The target, a LisH domain-containing protein from Tritrichomonadida: MEFLTGFIQSTQQSVVDGAQELAEEKNIKQKIFNEAQEYAQLIANHIKNPDSKPPPEFPPLPLDTDNDLIEYYFVLDFLESIGLKFSPTIFRYETQRTNEFVDRAFIRDSLNLRSYDKTPLLVQLIEEIRKSQEK

The starting design, a 67-residue minibinder: MSYKEELKEIVKNVIIPELESQLEEQIEGFIEAEQKGDLSEEDFKEALRKMRFIALIIMILQNAVKQ

The two are predicted to dock like this:
Amino acid sequence: MEFLTGFIQSTQQSVVDGAQELAEEKNIKQKIFNEAQEYAQLIANHIKNPDSKPPPEFPPLPLDTDNDLIEYYFVLDFLESIGLKFSPTIFRYETQRTNEFVDRAFIRDSLNLRSYDKTPLLVQLIEEIRKSQEK
Amino acid sequence: MSYKEELKEIVKNVIIPELESQLEEQIEGFIEAEQKGDLSEEDFKEALRKMRFIALIIMILQNAVKQ
Repeated sequence: MEFLTGFIQSTQQSVVDGAQELAEEKNIKQKIFNEAQEYAQLIANHIKNPDSKPPPEFPPLPLDTDNDLIEYYFVLDFLESIGLKFSPTIFRYETQRTNEFVDRAFIRDSLNLRSYDKTPLLVQLIEEIRKSQEK
Repeated sequence: MSYKEELKEIVKNVIIPELESQLEEQIEGFIEAEQKGDLSEEDFKEALRKMRFIALIIMILQNAVKQ
């Protein structure tokens, strides 16, 4: 709550011109990446030590369209396919979907990709893109 | 080239730049809405959360392509 107030105050100070707008964008971008890093570190510490400070909770990120779901599942599938130990859990925490698993049947039906083997979805997508480009 | 290296190349050269473009678009929209006075407290929180989500994904993917 106090972080949000401080963030609002730092971003609402404005006299608008091109140079100030560019500086404001860079300042906001940097603050966003710092917040993301802090959140990721908090989650990683909690995975390693469940007695540590738990990550804050907030409403689940809405996945309102089929494209939202496709993007979500491709990222999750990619993270799991490369074998990172923390990244899939961090991704689930940020989206507040801690029990979410890739719905391969949905992807199969949406993009005509295979659901019956373990080939990563992005590899399958690359294969399909190459086929269409070779036409 | 193995499919793993090809996948890292697509993530690095296509997916990450697209996410960075989306993040910049969200920041520009956020600044524009703030200037118009259109942001409620809830809209502000939701915008920050979306931008943090995109930033976190960029950071995760950048780390993944280094592996």

The site is mostly helical. The binder's first helix lies against target Ile28, Lys29, Phe78 and Ile126, while its second reaches target Phe33, Ala36, Leu79 and Phe91. Charged target residues, including Glu94 and Arg130, offer salt bridges alongside these nonpolar surfaces.

All structures and outcomes here are computed predictions, not laboratory measurements. Each step edits the parent sequence, meaning the best binder so far.

## Step 1: Four edits along the second helix

Assume Arg49→Lys + Met51→Ile + Arg52→Gln + Met59→Glu are introduced. Is binding predicted to drop? Yes, sharply, and the edits are discarded.

In the parent sequence, Arg49 hydrogen-bonds to the backbone of target Pro59, Arg52 pairs with target Glu35 and Glu94, and Met59 rests against target Phe33, Ala36 and Gln37. The variant cannot be placed reliably on the target. Removing salt bridges and putting an acid on a largely nonpolar patch could both contribute.

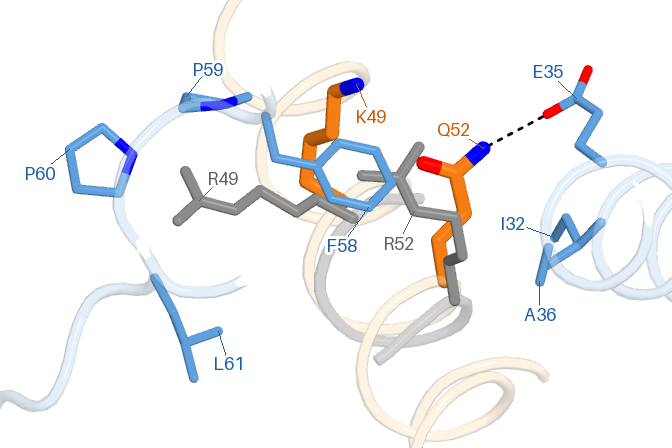
Arg49→Lys + Arg52→Gln near target Glu35, Phe58 and Pro59, with old side chains in gray, new ones in orange and target residues in blue. The close-ups each come from a single predicted structure, whose polar contacts are dashed; the text goes by what most predictions agree on, which may be fewer bonds.

## Step 2: Around target Phe33

Is the predicted effect of Phe30→Tyr + Ala55→Leu + Ile58→Met + Met59→Asp on affinity enhancing, neutral or detrimental? Strongly detrimental, so the parent sequence stays.

Binder Ala55, Ile58 and Met59 all meet target Phe33, while binder Phe30 touches target Ile28. No dependable complex emerges after the edits. An acid at position 59 is again a suspect, as is crowding at 55, but neither is tested alone here.

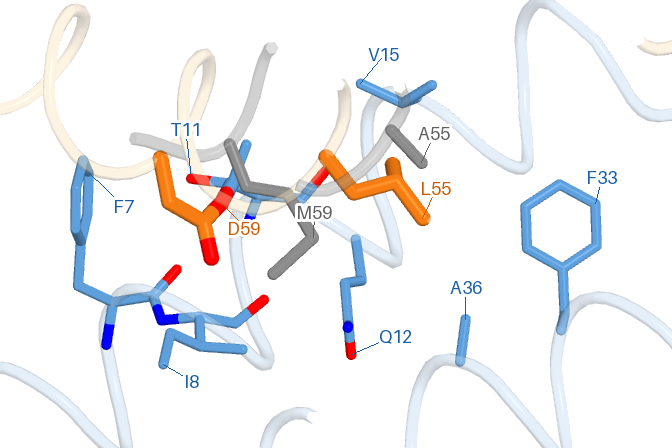
Met59→Asp + Ala55→Leu, with target residues including Phe33 and Ala36.

## Step 3: Two acids and two nonpolar residues

If you try Glu6→Arg + Ile31→Leu + Glu34→Asp + Phe44→Trp, what should you anticipate? A decline in predicted binding, and nothing is kept.

Binder Glu6 forms a salt bridge with target Arg130, so an arginine there would face its own charge. Binder Phe44 sits against target Leu4, Phe7 and Ile8, where tryptophan may fit poorly. Both explanations are tentative, because the variant's position on the target is uncertain.

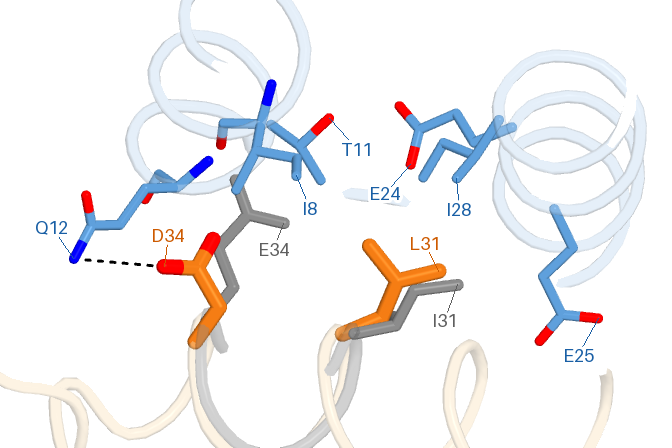
Ile31→Leu + Glu34→Asp near target Gln12, Glu24, Glu25 and Ile28.

## Step 4: Valine at position 55

Up, down or flat: predicted binding after Ala55→Val? Down, so alanine stays.

Binder Ala55 lies against target Phe33, and the valine variant has no convincing bound arrangement. Valine adds two methyl groups close to the backbone and is less comfortable in a helix. This spot may have room only for something small.

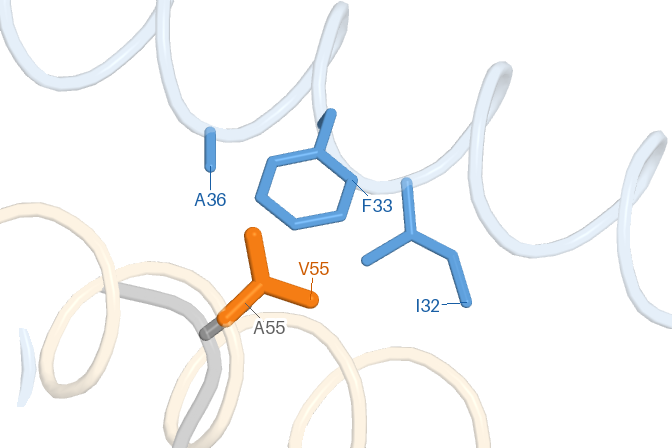
Ala55→Val beside target Ile32, Phe33 and Ala36.

## Step 5: An isomer at position 60

Suppose we make Ile60→Leu. Is binding predicted to drop? No, it is predicted to rise, and Leu60 joins the parent sequence.

Isoleucine touches target Leu79, whereas leucine also reaches target Ser87, Ile90 and Phe91. Moving the branch one carbon outward appears to suit this pocket. The gain comes even though binder Phe44 and Leu48 lose contact with target Phe7.

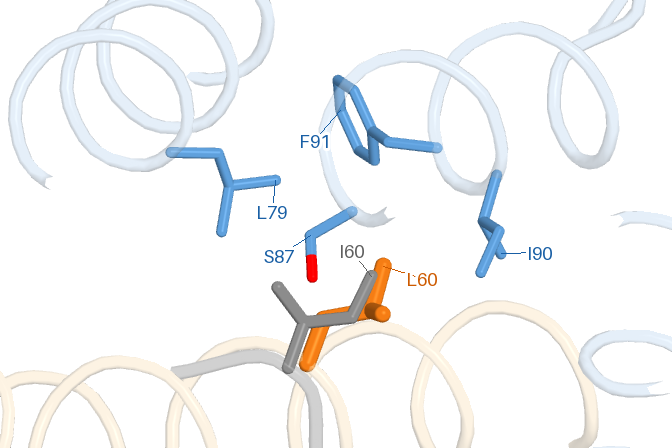
Ile60→Leu among target Leu79, Ser87, Ile90 and Phe91.

## Step 6: Methionine at position 30

How would you classify Phe30→Met: enhancing, neutral or detrimental? Neutral for predicted affinity, and Phe30 stays.

Either side chain rests on target Ile28, which suggests that this contact does not require a ring. Elsewhere, binder Glu24 comes near the like-charged target Glu25, and binder Leu56 loses touch with target Ala36, with little net effect.

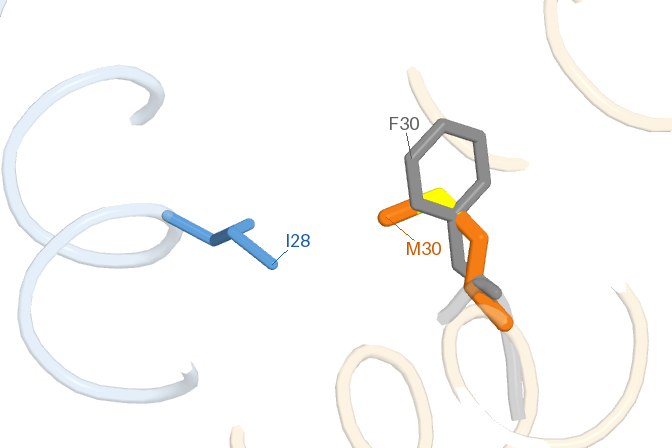
Phe30→Met next to target Ile28.

## Step 7: Methionine at position 60

What would you expect from Leu60→Met? A steep decline in predicted binding, so leucine is retained.

Methionine meets the same target residues as leucine: Leu79, Ser87, Ile90 and Phe91. Binder Leu56 loses target Ala36, but that also happens in the neutral step 6, so the contacts do not explain the drop. One possibility is the cost of holding a more flexible chain still.

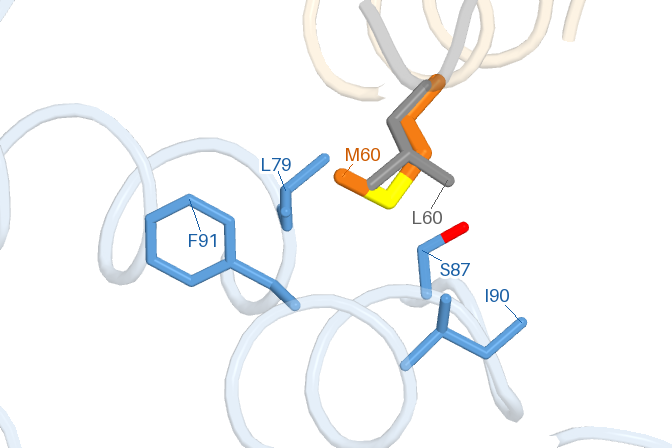
Leu60→Met among target Leu79, Ser87, Ile90 and Phe91.

## Step 8: A charge reversal at position 32

Does predicted binding go up, go down or stay flat after Glu32→Lys? It stays about flat, and the edit is not kept.

Binder Glu32 has no consistent partner, and lysine only grazes target Glu21. The opposite charges probably meet too loosely to matter.

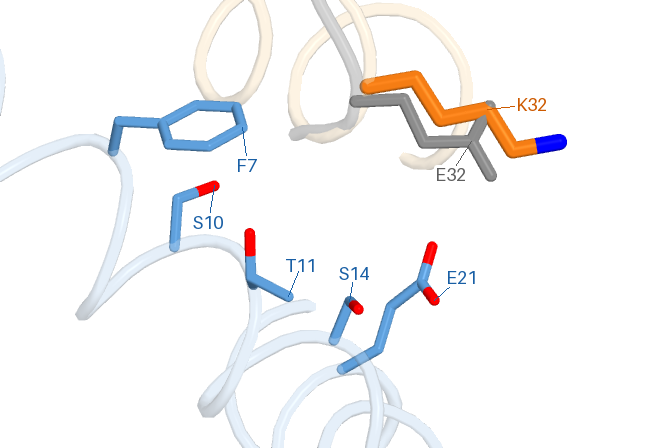
Glu32→Lys, with target residues including Thr11, Ser14 and Glu21.

## Step 9: Edits across both helices

Assume Tyr3→Asp + Ile31→Val + Leu56→Met + Ala64→Gly go in together. Is binding predicted to fall? No, it is predicted to rise, and all four carry forward.

Binder Met56 keeps leucine's contacts with target Ala36, Ile90 and Glu94 and extends to target Tyr39 and Ala40. The other edits trim contacts: binder position 3 loses target Pro120, position 31 loses target Ile28, and position 64 now only brushes target Phe78. Methionine's longer reach is a plausible source of the gain, though it is not isolated.

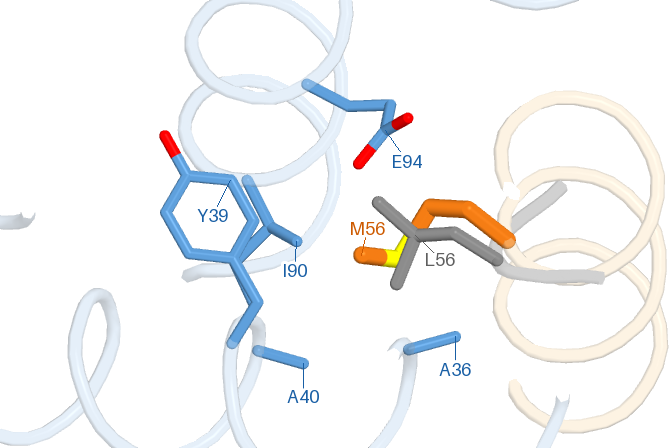
Leu56→Met among target Ala36, Tyr39, Ala40, Ile90 and Glu94.

## Step 10: Rearranging the aromatics

Enhancing, neutral or detrimental: what is predicted for Glu6→Tyr + Phe53→Val + Leu61→Ile + Gln67→Trp? Detrimental, leaving the parent sequence unchanged.

Binder Phe53 lies against target Leu61, Phe91 and Thr95, while the shorter valine meets only target Glu94. Binder Tyr6 trades the salt bridge to target Arg130 for a hydrogen bond to target Glu127, and binder Trp67 loses glutamine's contact with target Leu84. These losses seem to outweigh new packing around target Ile126.

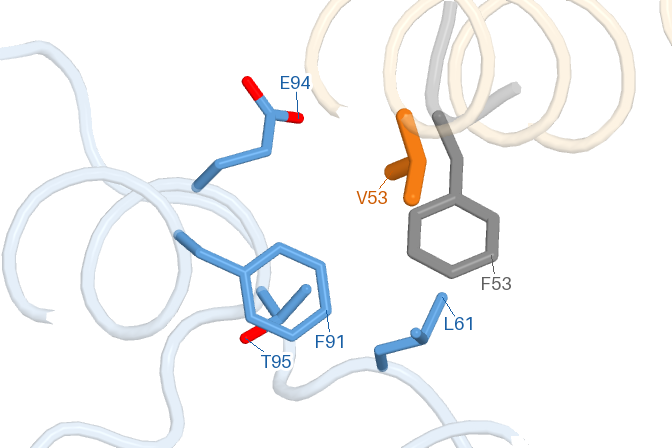
Phe53→Val near target Leu61, Phe91, Glu94 and Thr95.

## Step 11: Positions 15, 49, 52 and 58

If you try Ile15→Thr + Arg49→Asn + Arg52→Glu + Ile58→Leu, what happens to predicted binding? It declines heavily, and the set is dropped.

In the parent sequence, Arg49 and Arg52 both form salt bridges with target Glu94 and lean on target Phe58. The edits remove both positive charges and bring an acid toward target Glu35 and Glu94. Repulsion is a reasonable guess, although there is no trustworthy model of this complex to inspect.

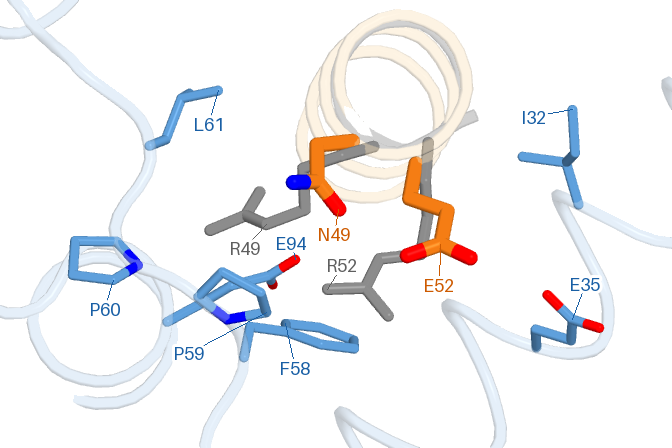
Arg52→Glu + Arg49→Asn near target Glu35, Phe58, Pro59 and Glu94.

## Step 12: An alanine and three arginines

Up, down or flat: predicted binding after Leu7→Ala + Gln22→Arg + Gln35→Arg + Phe53→Arg? Up, and this becomes the parent sequence.

Each new arginine finds an acid: binder Arg22 pairs with target Glu71, binder Arg35 with target Glu21, and binder Arg53 with target Glu94. Arg53 gives up target Phe91 and Thr95 but takes over binder Arg49's hydrogen bond to the backbone of target Pro59. The smaller binder Ala7 still touches target Phe78. Better charge matching probably helps, though no single edit can claim the gain.

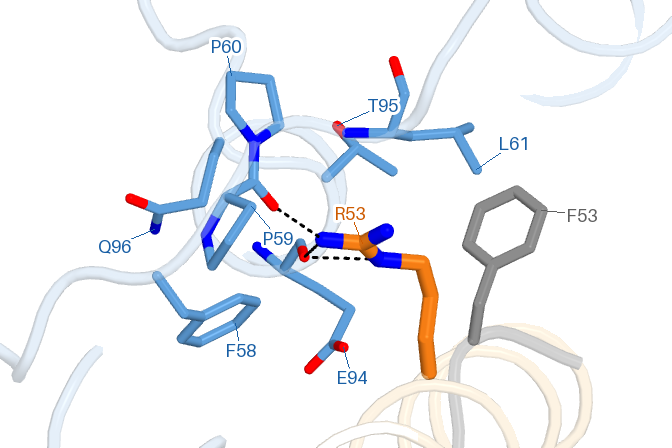
Phe53→Arg near target Pro59, Leu61, Glu94 and Thr95.

## Step 13: Positions 11, 53, 57 and 59

Suppose Val11→Ala + Arg53→Tyr + Ile57→Met + Met59→Leu are introduced. Is binding predicted to weaken? No, it is predicted to strengthen, and all four are kept.

Binder Tyr53 surrenders the salt bridge but lays a ring against target Leu61, Leu63, Phe91 and Thr95, while binder Arg49 regains its bond to target Pro59. Binder Met57 keeps target Phe91 and adds target Glu71 and Val75. Binder Ala11 still meets target Phe78, and binder Leu59 loses target Phe33. Broader packing at 53 and 57 may be what pays, especially as binder Arg49 and Arg52 already pair with target Glu94.

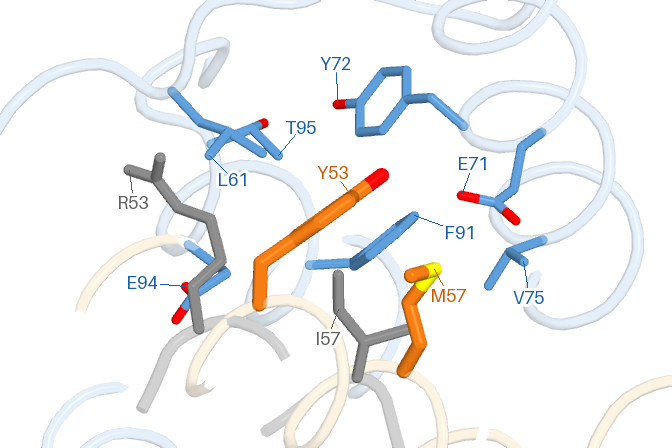
Arg53→Tyr + Ile57→Met near target Leu61, Glu71, Val75, Phe91 and Thr95.

## Step 14: The far half of the second helix

How would you classify Tyr53→Gln + Met56→Trp + Leu60→Ser + Leu61→Gln? Strongly detrimental to predicted affinity, so none is adopted.

Polar side chains replace three binder residues that cover a nonpolar stretch including target Val75, Phe78, Leu79 and Phe91. Tryptophan also brings bulk to methionine's place between target Ala36 and Ile90. The variant finds no clear placement, perhaps through both lost packing and crowding.

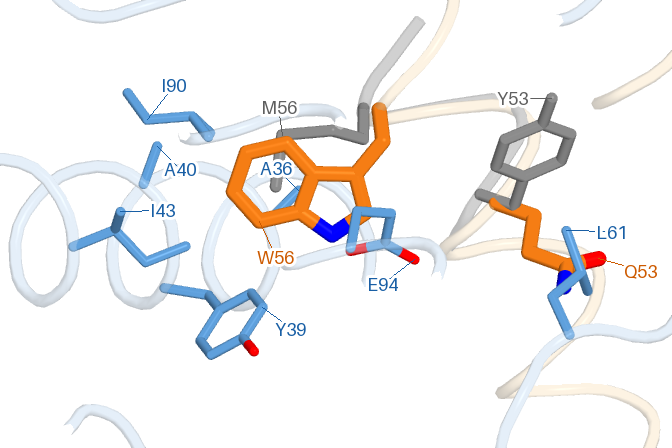
Met56→Trp + Tyr53→Gln, with the variant overlaid on the parent sequence's pose, near target Ala36, Tyr39, Leu61, Ile90 and Glu94.

## Step 15: Positions 10, 34, 60 and 61

What would you anticipate from Ile10→Val + Glu34→Lys + Leu60→Ala + Leu61→His? Essentially no change in predicted binding, and the parent sequence stands.

Binder Ala60 keeps target Leu79 and Phe91 but loses target Ser87 and Ile90, and binder Val10 loses target Val123. Binder His61 holds leucine's contacts with target Val75 and Phe78. New salt bridges, from binder Lys34 to target Glu24 and binder Arg52 to target Glu35, may offset the thinner packing.

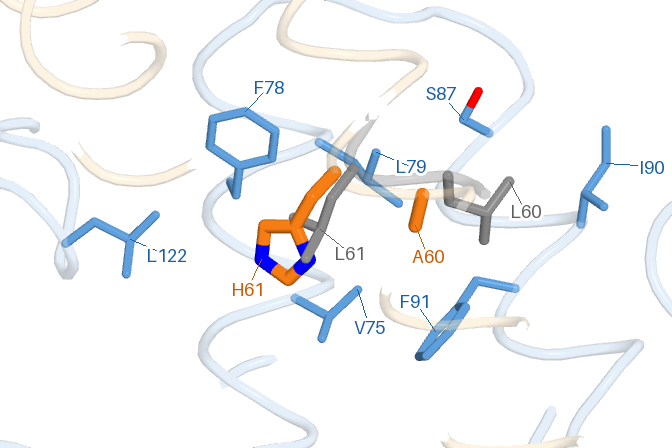
Leu60→Ala + Leu61→His near target Val75, Phe78, Leu79 and Phe91.

## Step 16: Changing side-chain sizes

Up, down or flat: predicted binding after Glu6→Gly + Ala7→Leu + Ile10→Trp + Phe44→Val? Down, and the edits are set aside.

Binder Leu7 reaches target Leu122 and Val123, and binder Trp10 picks up target Leu125. However, binder Gly6 loses the salt bridge to target Arg130, and binder Val44 loses target Phe7. Those losses, plus glycine's tendency to loosen a helix, may outweigh the added bulk.

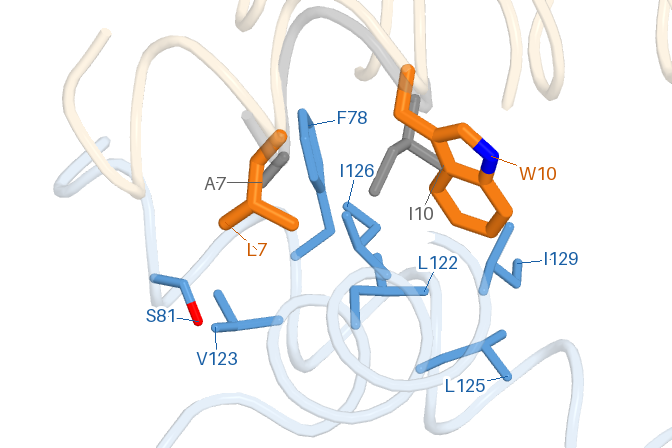
Ala7→Leu + Ile10→Trp near target Phe78, Leu122, Val123, Leu125 and Ile126.

## What this target wants

The best design comes from step 13, also carries edits from steps 5, 9 and 12, and is predicted to bind far better than the start.

Its sequence: MSDKEEAKEIAKNVIIPELESRLEEQIEGFVEAERKGDLSEEDFKEALRKMRYIAMMILLLQNGVKQ

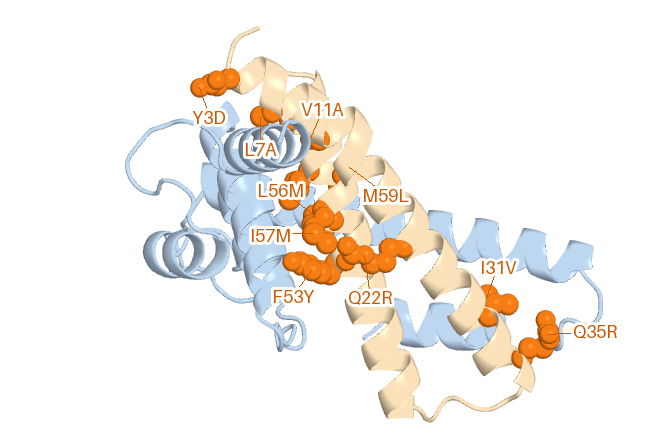
The whole final complex, with the target in pale blue, the binder in pale orange and side chains that differ from the start as orange spheres.

The predictions favor a largely nonpolar face on the binder's second helix, with shape mattering as much as greasiness. Single edits give the firmest evidence: leucine beats isoleucine and methionine at 60, and alanine beats valine at 55. Grouped edits point to tyrosine at 53 and methionine at 56 and 57, spreading over the surface around target Ile90 and Phe91. Alanine at 60 is tolerated in one combination.

Around that face, the predictions favor complementary charges: binder Arg49 and Arg52 toward target Glu94, binder Arg22 and Arg35 toward target Glu71 and Glu21, and binder Glu6 toward target Arg130. Binder positions 30 and 32 look more forgiving, and alanine appears sufficient at 7 and 11.

The edits to avoid, judging from combinations predicted to bind less well, are acids at binder position 59, removal of the arginines at 49 and 52, replacement of Glu6 or Phe44, and several polar substitutions at once across 53, 60 and 61.